# Fitting a minibinder to a nucleotide enzyme

How do we grip a surface that mixes greasy side chains, charges and exposed backbone? Covering the greasy parts displaces water favorably, but every polar group we bury needs a replacement partner. That is the problem posed by our target, a probable nicotinate-nucleotide adenylyltransferase from Candidatus Izimaplasma.

Here is the target: MKIVFGGAFNPVTNAHIEVYKYVISKMEADTFIFLPVSNAYTKSELVSNHHRKNMLELATKKYDSISICDLELEDSDYLGTYQSLIRLSDKYNCDIAFVVGADNLLMMRKWINIEGILSEFKIIVLGRNGIDINKVIKQDIILKKHINSFIIYKDFKLDISSTNFRETFNKELVNSEVFDYIVKNKLYRGE

And here is our starting binder, 63 residues long: QEEEEEEEDLTIEEQFLFEQFMRQFPDGFGGMSKADLLKKAKNFFGDNPKLLEEFREILKELD

Co-folded model of the target and the binder:
């Protein structure tokens, strides 16, 4: 099984690394894949694909079971999570699990081809205060139909985000080599 | 005809925007306030009242 963690990573933070550590402590996987989105089609302000990939490499280089996948960075348009997971499943010929925070469950029924995702892949759900994951799944007709596709870890909780880093420039929120890279390349400062 | 207001379905483009927005927060909202999240949603979705209203409904389910 390969675990896929898709996001902007703008920049990658210590919370993203703690997601990796937590998930591999709970289940067996041969690879944990960071899947960054491209700035070519994302409407939010993202630093270049090259910079975000370099920062991911700096933050993950000491972990042998982590890989970084360029699949979405090479796309000219956002094709959605289903298309990315299908392409990865075909490439590796293995089971895929996709990681989301519990906040994402609130919107998941609105994802492109959500039933295709839930019928073919596992969804790892990381806990958050104030969200009863089982209740959210059971109250939604689509999610409830596929309840066995969810792998739920209720006890994961972190309050670090890329937004917090960008707003505070607090070096303790990121890997130290990532912080040095940000300073050297003048990222996130007065763009 | 039903007397209750029906929820409008999202177009494919709107579903992509919602999914892209959520990819900014792959592990959740990280403890950001509802006001901060709404500000980011307005910046990302632009002046799209349907997407903003859908997002406001989602925020009601947070503490």
């Amino acid at each position: 099984m390969k675990i896929v963690f898709g996001g902007a990573f703008n920049p990658v933070t210590n919370a993203h690394i703690e997601v990796y550590k937590y998930v591999i402590s709970k289940m067996e996987a041969d690879t944990f894949i960071f899947l960054p989105v491209s700035n070519a089609y994302t409407k939010s302000e993202l630093v270049s694909n090259h910079h975000r990939k370099n920062m991911l490499e700096l933050a993950t280089k000491k972990y042998d079971s982590i890989s970084i996948c360029d699949l979405e960075l090479e796309d000219s348009d956002y094709l959605g999570t289903y298309q990315s997971l299908i392409r990865l499943s075909d490439k590796y010929n293995c089971d895929i699990a996709f990681v989301v925070g519990a906040d994402n469950l609130l919107m998941m029924r609105k994802w492109i081809n959500i039933e295709g995702i839930l019928s073919e892949f596992k969804i790892i759900v990381l806990g958050r205060n104030g969200i009863d994951i089982n209740k959210v799944i059971k109250q939604d007709i689509i999610l409830k139909k596929h309840i066995n596709s969810f792998i739920i870890y209720k006890d994961f909780k972190l309050d670090i985000s890329s937004t917090n880093f960008r707003e505070t420039f607090n070096k303790e929120l990121v890997n130290s080599e990532v912080f040095d890279y940000i300073v050297k390349n003048k990222l996130y400062r007065g763009e | 005809q039903e007397e209750e207001e029906e929820e409008e379905d999202l177009t494919i483009e709107e579903q992509f925007l919602f999914e892209q927005f959520m990819r900014q927060f792959p592990d959740g909202f990280g403890g950001m306030s509802k006001a901060d999240l709404l500000k980011k949603a307005k910046n990302f979705f632009g002046d799209n009242p349907k997407l903003l209203e859908e997002f406001r409904e989602i925020l009601k389910e947070l503490d």

Every structure and every effect on binding comes from computation, not experiment. A script chooses the substitutions, and we compare each variant with the running best. Substituted residues always belong to the binder, and the partners they touch belong to the target.

## 1. Arg23 to Tyr, Gly28 to Ser

Arg23, in the binder's first helix, forms a salt bridge with the target's Glu72 and packs against Gly6 and Val37. Gly28, in the following loop, only grazes the target.

This variant's engagement likely fades sharply. No reliable pose emerges, so we cannot read new contacts. Tyrosine cannot form that salt bridge, a plausible cost, though the serine may contribute.

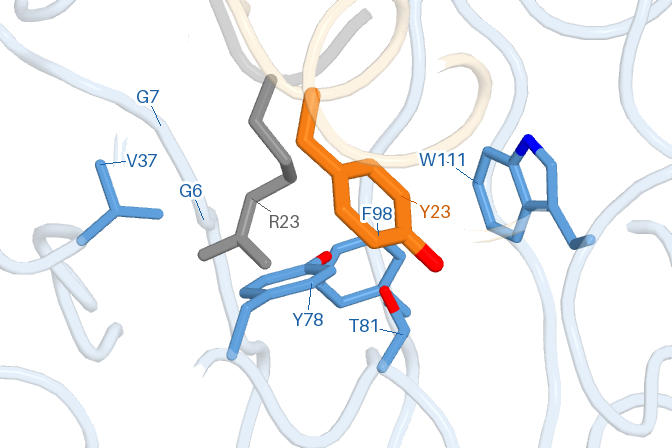
Arg23 to Tyr, laid onto the earlier pose near Val37, Tyr78 and Phe98, with the old side chain gray, the new one orange and target residues blue. Each close-up shows one of several predicted models, with close polar atoms joined by dashes; a bond that most other predictions lack is treated as absent in the text.

## 2. Phe18 to Trp, Met22 to Asn

Both sit in the first helix against the target's Met107. Phe18 also touches Lys110, and Met22 touches Asn104.

If we introduce this pair, the prediction is tighter binding, and we have a new running best. Trp18 keeps its packing and hydrogen-bonds to the backbone of Met107, while Asn22 bonds to Asn104 and Trp111. Each supplies a donor its predecessor lacked, which may explain their joint gain.

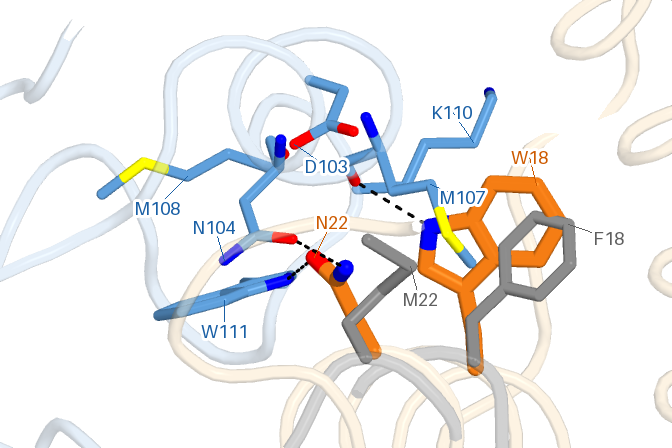
Phe18 to Trp and Met22 to Asn, beside the target's Asn104, Met107, Lys110 and Trp111.

## 3. Glu19 to Asp, Phe29 to Gln

Glu19, in the first helix, hydrogen-bonds to the target's Tyr78 and Thr81, and to the backbone of Thr81 and Ile112. Phe29, in the loop, touches Asp103 and Met107.

Predicted binding is far worse than that of the running best. Asp19 keeps the charge but misses Ile112, presumably for lack of reach. Gln29 loses Met107 and a backbone bond to Asp103, so either substitution could be responsible.

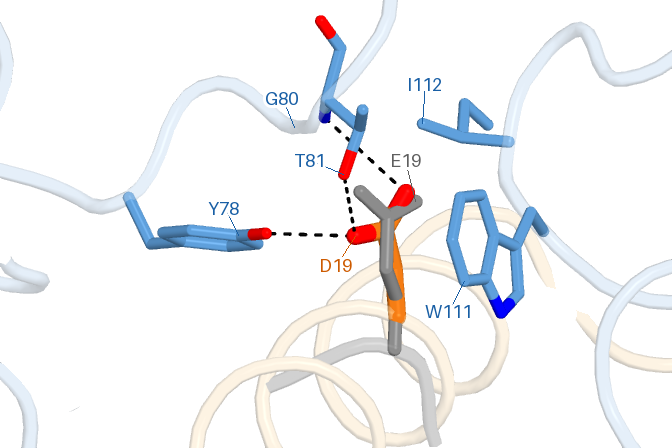
Glu19 to Asp, among the target's Tyr78, Thr81, Trp111 and Ile112.

## 4. Gly28 to Ser, Asn43 to Tyr

Gly28 brushes the target near Asp103, and Asn43, in the second helix, hardly reaches the target's Lys43 and Glu45.

Together these keep predicted affinity at about baseline, and neither is retained. Tyr43 gains a bond to the backbone of Lys43, perhaps offset by small losses elsewhere. Ser28 seems tolerated, which points toward Tyr23 as the trouble in variant 1.

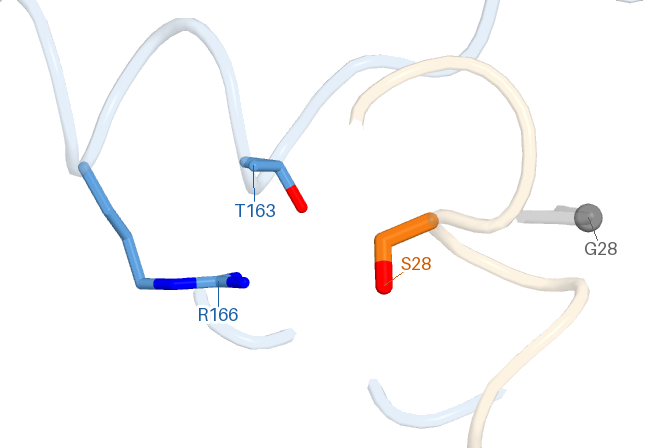
Gly28 to Ser near the target's Thr163 and Arg166, with the old binder laid onto the new pose.

## 5. Trp18 to Leu, Ile58 to Arg

Trp18 covers the target's Met107 and Lys110. Ile58, in the third helix, rests on Leu106 and Met107.

The computed verdict is strongly destabilizing for binding, with no trustworthy pose. Removing a broad ring and putting a charge against greasy side chains could each spoil this patch.

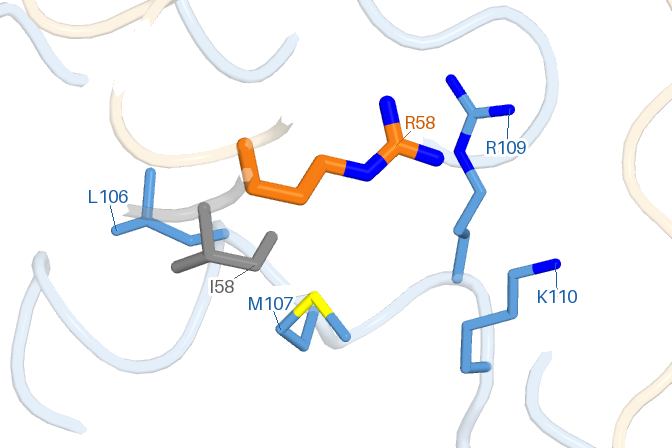
Ile58 to Arg, near the target's Leu106, Met107 and Lys110.

## 6. Phe16 to Leu, Pro26 to Gln

Phe16, in the first helix, leans on the target's Ile112. Pro26, in the loop, packs against Phe5 and Gly7, and its backbone bonds to Gly101 and Asn104.

Engagement likely intensifies, and this becomes the running best. Leu16 adds contact with Tyr78. Gln26 lies against Phe5 and Gly6 without those backbone bonds, while the binder's Asp27 gains a bond to the target's His16. Removing proline may let the loop settle differently, but we cannot divide the credit.

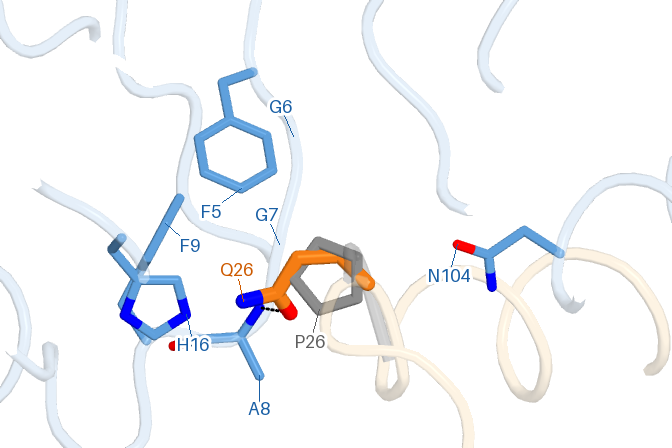
Pro26 to Gln, beside the target's Phe5, Gly6, Gly7 and His16.

## 7. Glu19 to Gln, Met32 to Leu

Glu19 holds its network around the target's Tyr78, Thr81 and Ile112, while Met32, in the loop, skims Thr163.

With these substitutions, we expect much looser binding. Leu32 remains marginal, but Gln19 loses the bonds to Tyr78 and the Thr81 backbone. An amide replaces an accepting oxygen with a donor, probably a poor match for a pocket of donors.

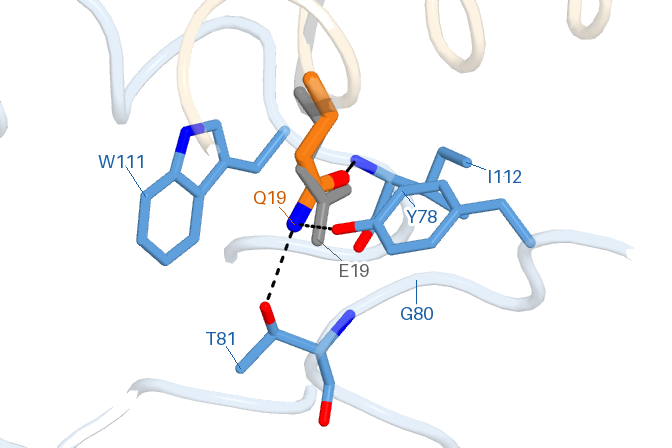
Glu19 to Gln, facing the target's Tyr78, Thr81 and Ile112.

## 8. Glu19 to Gln, Phe29 to Leu

Glu19 starts with the same partners, and Phe29 packs against the target's Asp103, bonding to it through the backbone.

Modelled binding falls far below that of the running best. Leu29 preserves its contacts, whereas Gln19 sheds the same bonds as before. Again the binder's Arg23 loses Phe98 and Trp111, so the disturbance seems to spread.

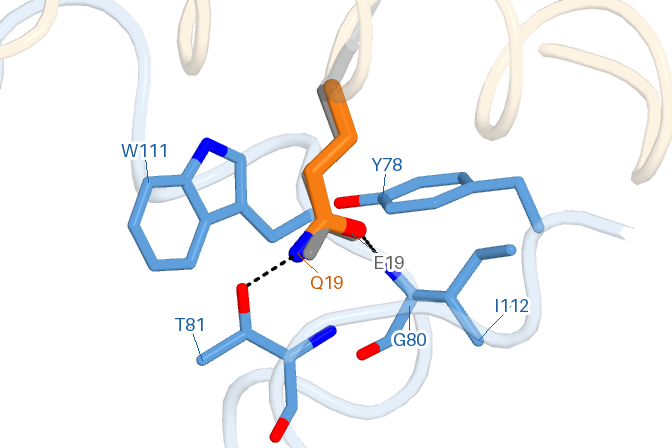
Glu19 to Gln, with the target's Tyr78, Gly80, Thr81 and Trp111.

## 9. Glu19 to Ile, Lys40 to Val

Besides its hydrogen bonds, Glu19 packs against the target's Tyr78, Gly80 and Trp111. Lys40, in the second helix, scarcely meets Glu45.

Against our baseline, this pair greatly lowers predicted affinity and yields no dependable pose. Isoleucine's side chain cannot accept hydrogen bonds, so it would probably leave the pocket's donors stranded.

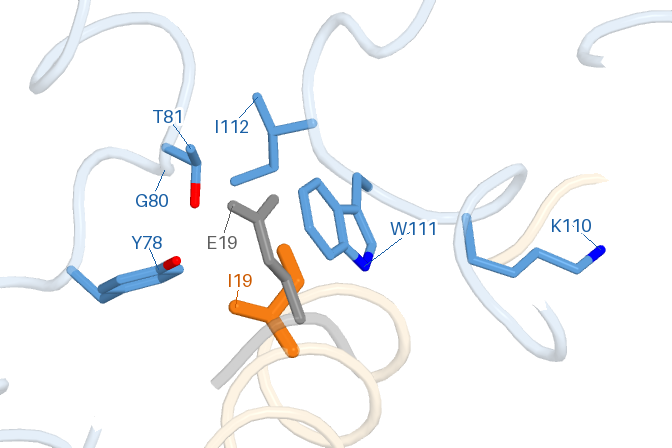
Glu19 to Ile, near the target's Tyr78, Thr81, Trp111 and Ile112.

## 10. Trp18 to Tyr, Asn22 to Val

Trp18 bonds to the backbone of the target's Met107, and Asn22 bonds to Asn104 and Trp111.

The model finds this destabilizing for binding. Tyr18 touches only Lys110, and Val22 packs against Met107 and Trp111 without hydrogen bonds. Packing alone seems insufficient here, echoing variant 2.

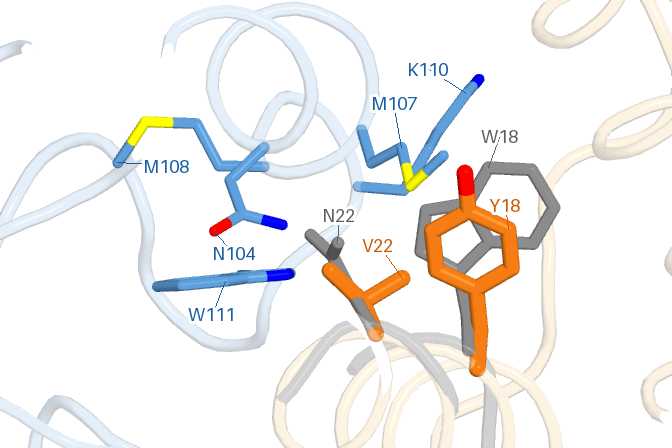
Trp18 to Tyr and Asn22 to Val, beside the target's Asn104, Met107, Lys110 and Trp111.

## 11. Glu3 to Arg, Glu54 to Phe

Glu3, near the binder's N-terminus, grazes the target's Arg109. Glu54, in the third helix, lies against Lys110.

Engagement likely remains steady, and the running best stays. Arg3 finds no lasting partner, and Phe54 still packs against Lys110, suggesting that neither acid is essential.

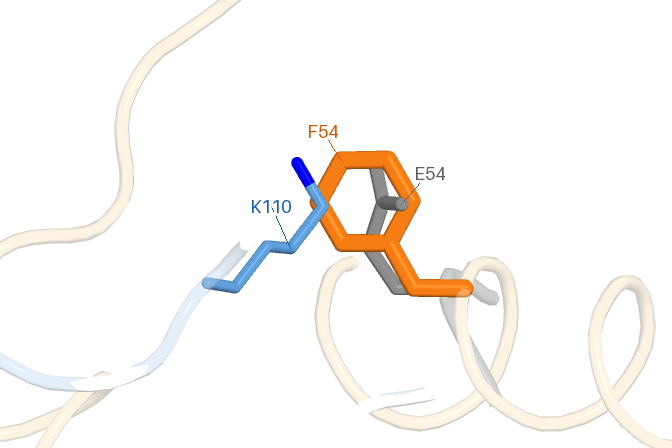
Glu54 to Phe, next to the target's Lys110.

## 12. Leu16 to Lys, Phe29 to Tyr

Leu16 touches the target's Tyr78 and Ile112, and Phe29 sits against Asp103.

If we make both substitutions, we expect roughly unchanged binding, so neither carries forward. Lys16 trades Ile112 for a salt bridge with Asp77, while Tyr29 keeps its packing but loses the backbone bond. Gains and losses may cancel.

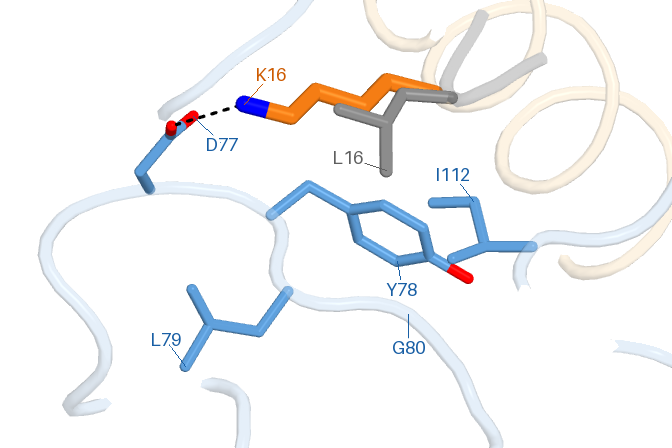
Leu16 to Lys, near the target's Asp77, Tyr78 and Ile112.

## 13. Gln15 to Asp, Asn43 to Gln

Gln15, in the first helix, bonds to the backbone of the target's Lys110 and packs against Ile112. The binder's Asn43 makes only glancing contact.

Predicted binding is worse than that of the running best. Gln43 makes no stable contact, and Asp15 loses the backbone bond. That loss is the likelier cause, since aspartate is shorter and cannot donate to a carbonyl.

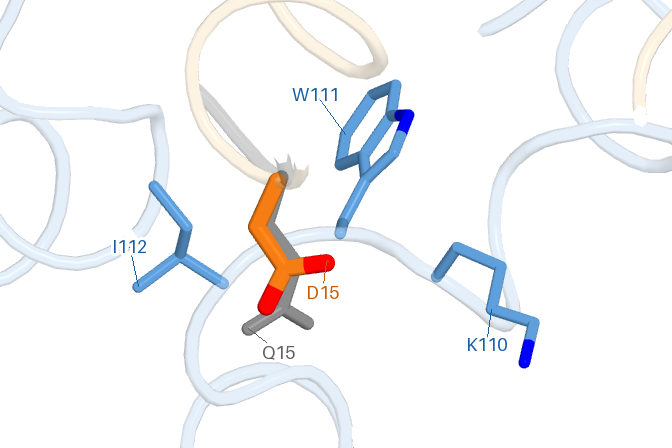
Gln15 to Asp, beside the target's Lys110, Trp111 and Ile112.

## 14. Gln20 to His, Gly28 to Asp

Gln20, in the first helix, packs against the target's Tyr41 and Tyr78. Gly28 hardly touches Asp103 and Arg128.

This pair raises predicted affinity and becomes the running best. His20 keeps both tyrosines. Asp28 bonds to Thr163 and the backbone of Ser162 and Thr163, and forms a salt bridge with Arg166. Serine made no such bonds, so the carboxylate plausibly matters, although His20 may help.

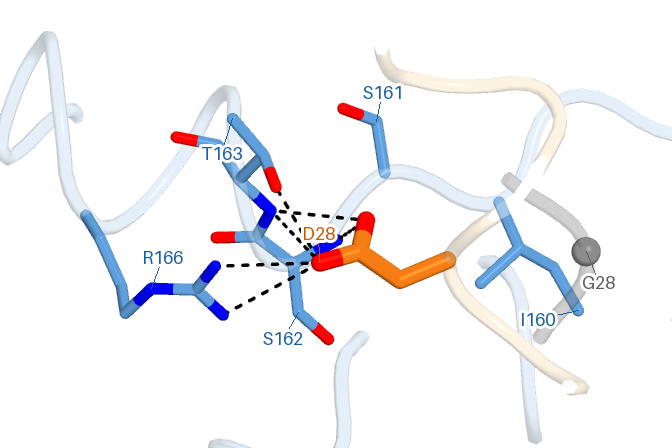
Gly28 to Asp near the target's Ser162, Thr163 and Arg166, with the old binder laid onto the new pose.

## 15. Glu19 to Gln, Met32 to Leu

This pair returns on a different background. Glu19 still holds its network, and Met32 now packs against the target's Thr163.

The computed verdict is destabilizing, though less so than in variant 7. Leu32 keeps Thr163, while Gln19 again loses Tyr78's hydrogen bond and the Thr81 backbone. Asp28's added grip may soften the loss.

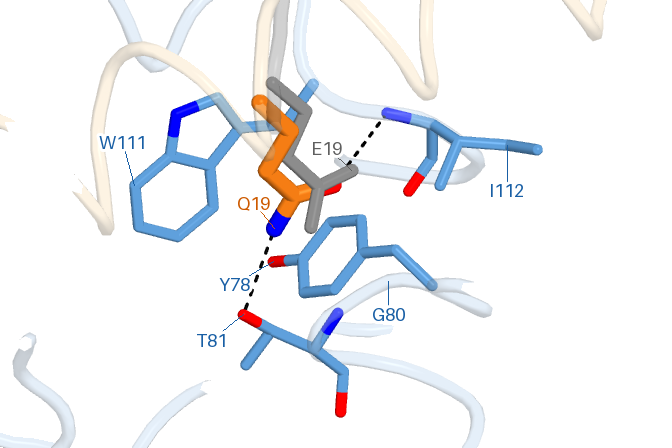
Glu19 to Gln, amid the target's Tyr78, Thr81, Trp111 and Ile112.

## 16. Glu7 to Asp, Glu19 to Gln

Glu7, in the N-terminal loop, forms a salt bridge with the target's Lys110, and Glu19 bonds to Tyr78, Thr81 and Ile112.

Engagement likely fades steeply. The shorter Asp7 loses its salt bridge, and Gln19 gives up the same bonds as before, so both may contribute.

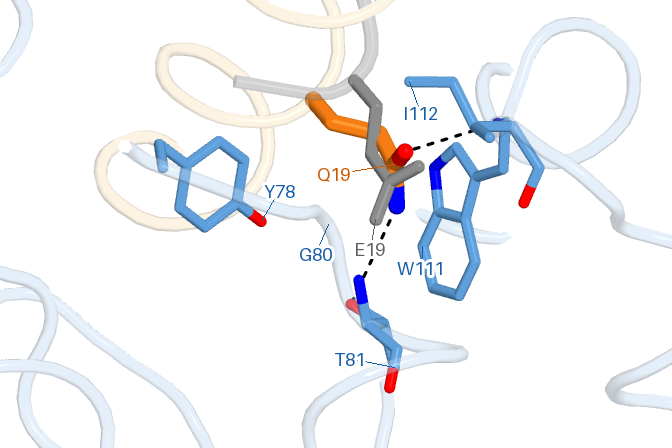
Glu19 to Gln, alongside the target's Tyr78, Gly80, Thr81 and Ile112.

## What this target wants

Our best design is variant 14, carrying Leu16, Trp18, His20, Asn22, Gln26 and Asp28. Its modelled interface is confident, and it is predicted to bind far better than the starting design.

Its sequence is: QEEEEEEEDLTIEEQLLWEHFNRQFQDDFGGMSKADLLKKAKNFFGDNPKLLEEFREILKELD

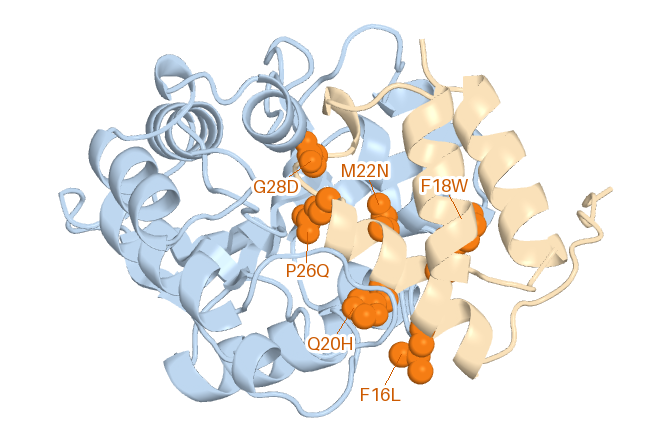
The final complex, with the target pale blue, the binder pale orange and side chains that differ from the start as orange spheres.

The predictions favor a first helix that combines packing with well-placed polar groups. Above all, they favor glutamate at binder position 19, facing the target's Tyr78, Thr81 and Ile112. Every variant that shortens or neutralizes it fares worse, although a second substitution always comes along. They also favor Arg23 against the target's Glu72, and side chains that can donate hydrogen bonds, Gln15, Trp18 and Asn22, along the target's stretch from Met107 to Trp111.

In the binder's loop, they favor Gln26 near the target's Gly6 and an acid at 28, facing Ser162, Thr163 and Arg166. Binder positions 3, 16, 43 and 54 appear more forgiving. They argue against trading the helix's hydrogen bonds for grease and, more tentatively, against a charge at binder position 58, where isoleucine covers the target's Leu106 and Met107.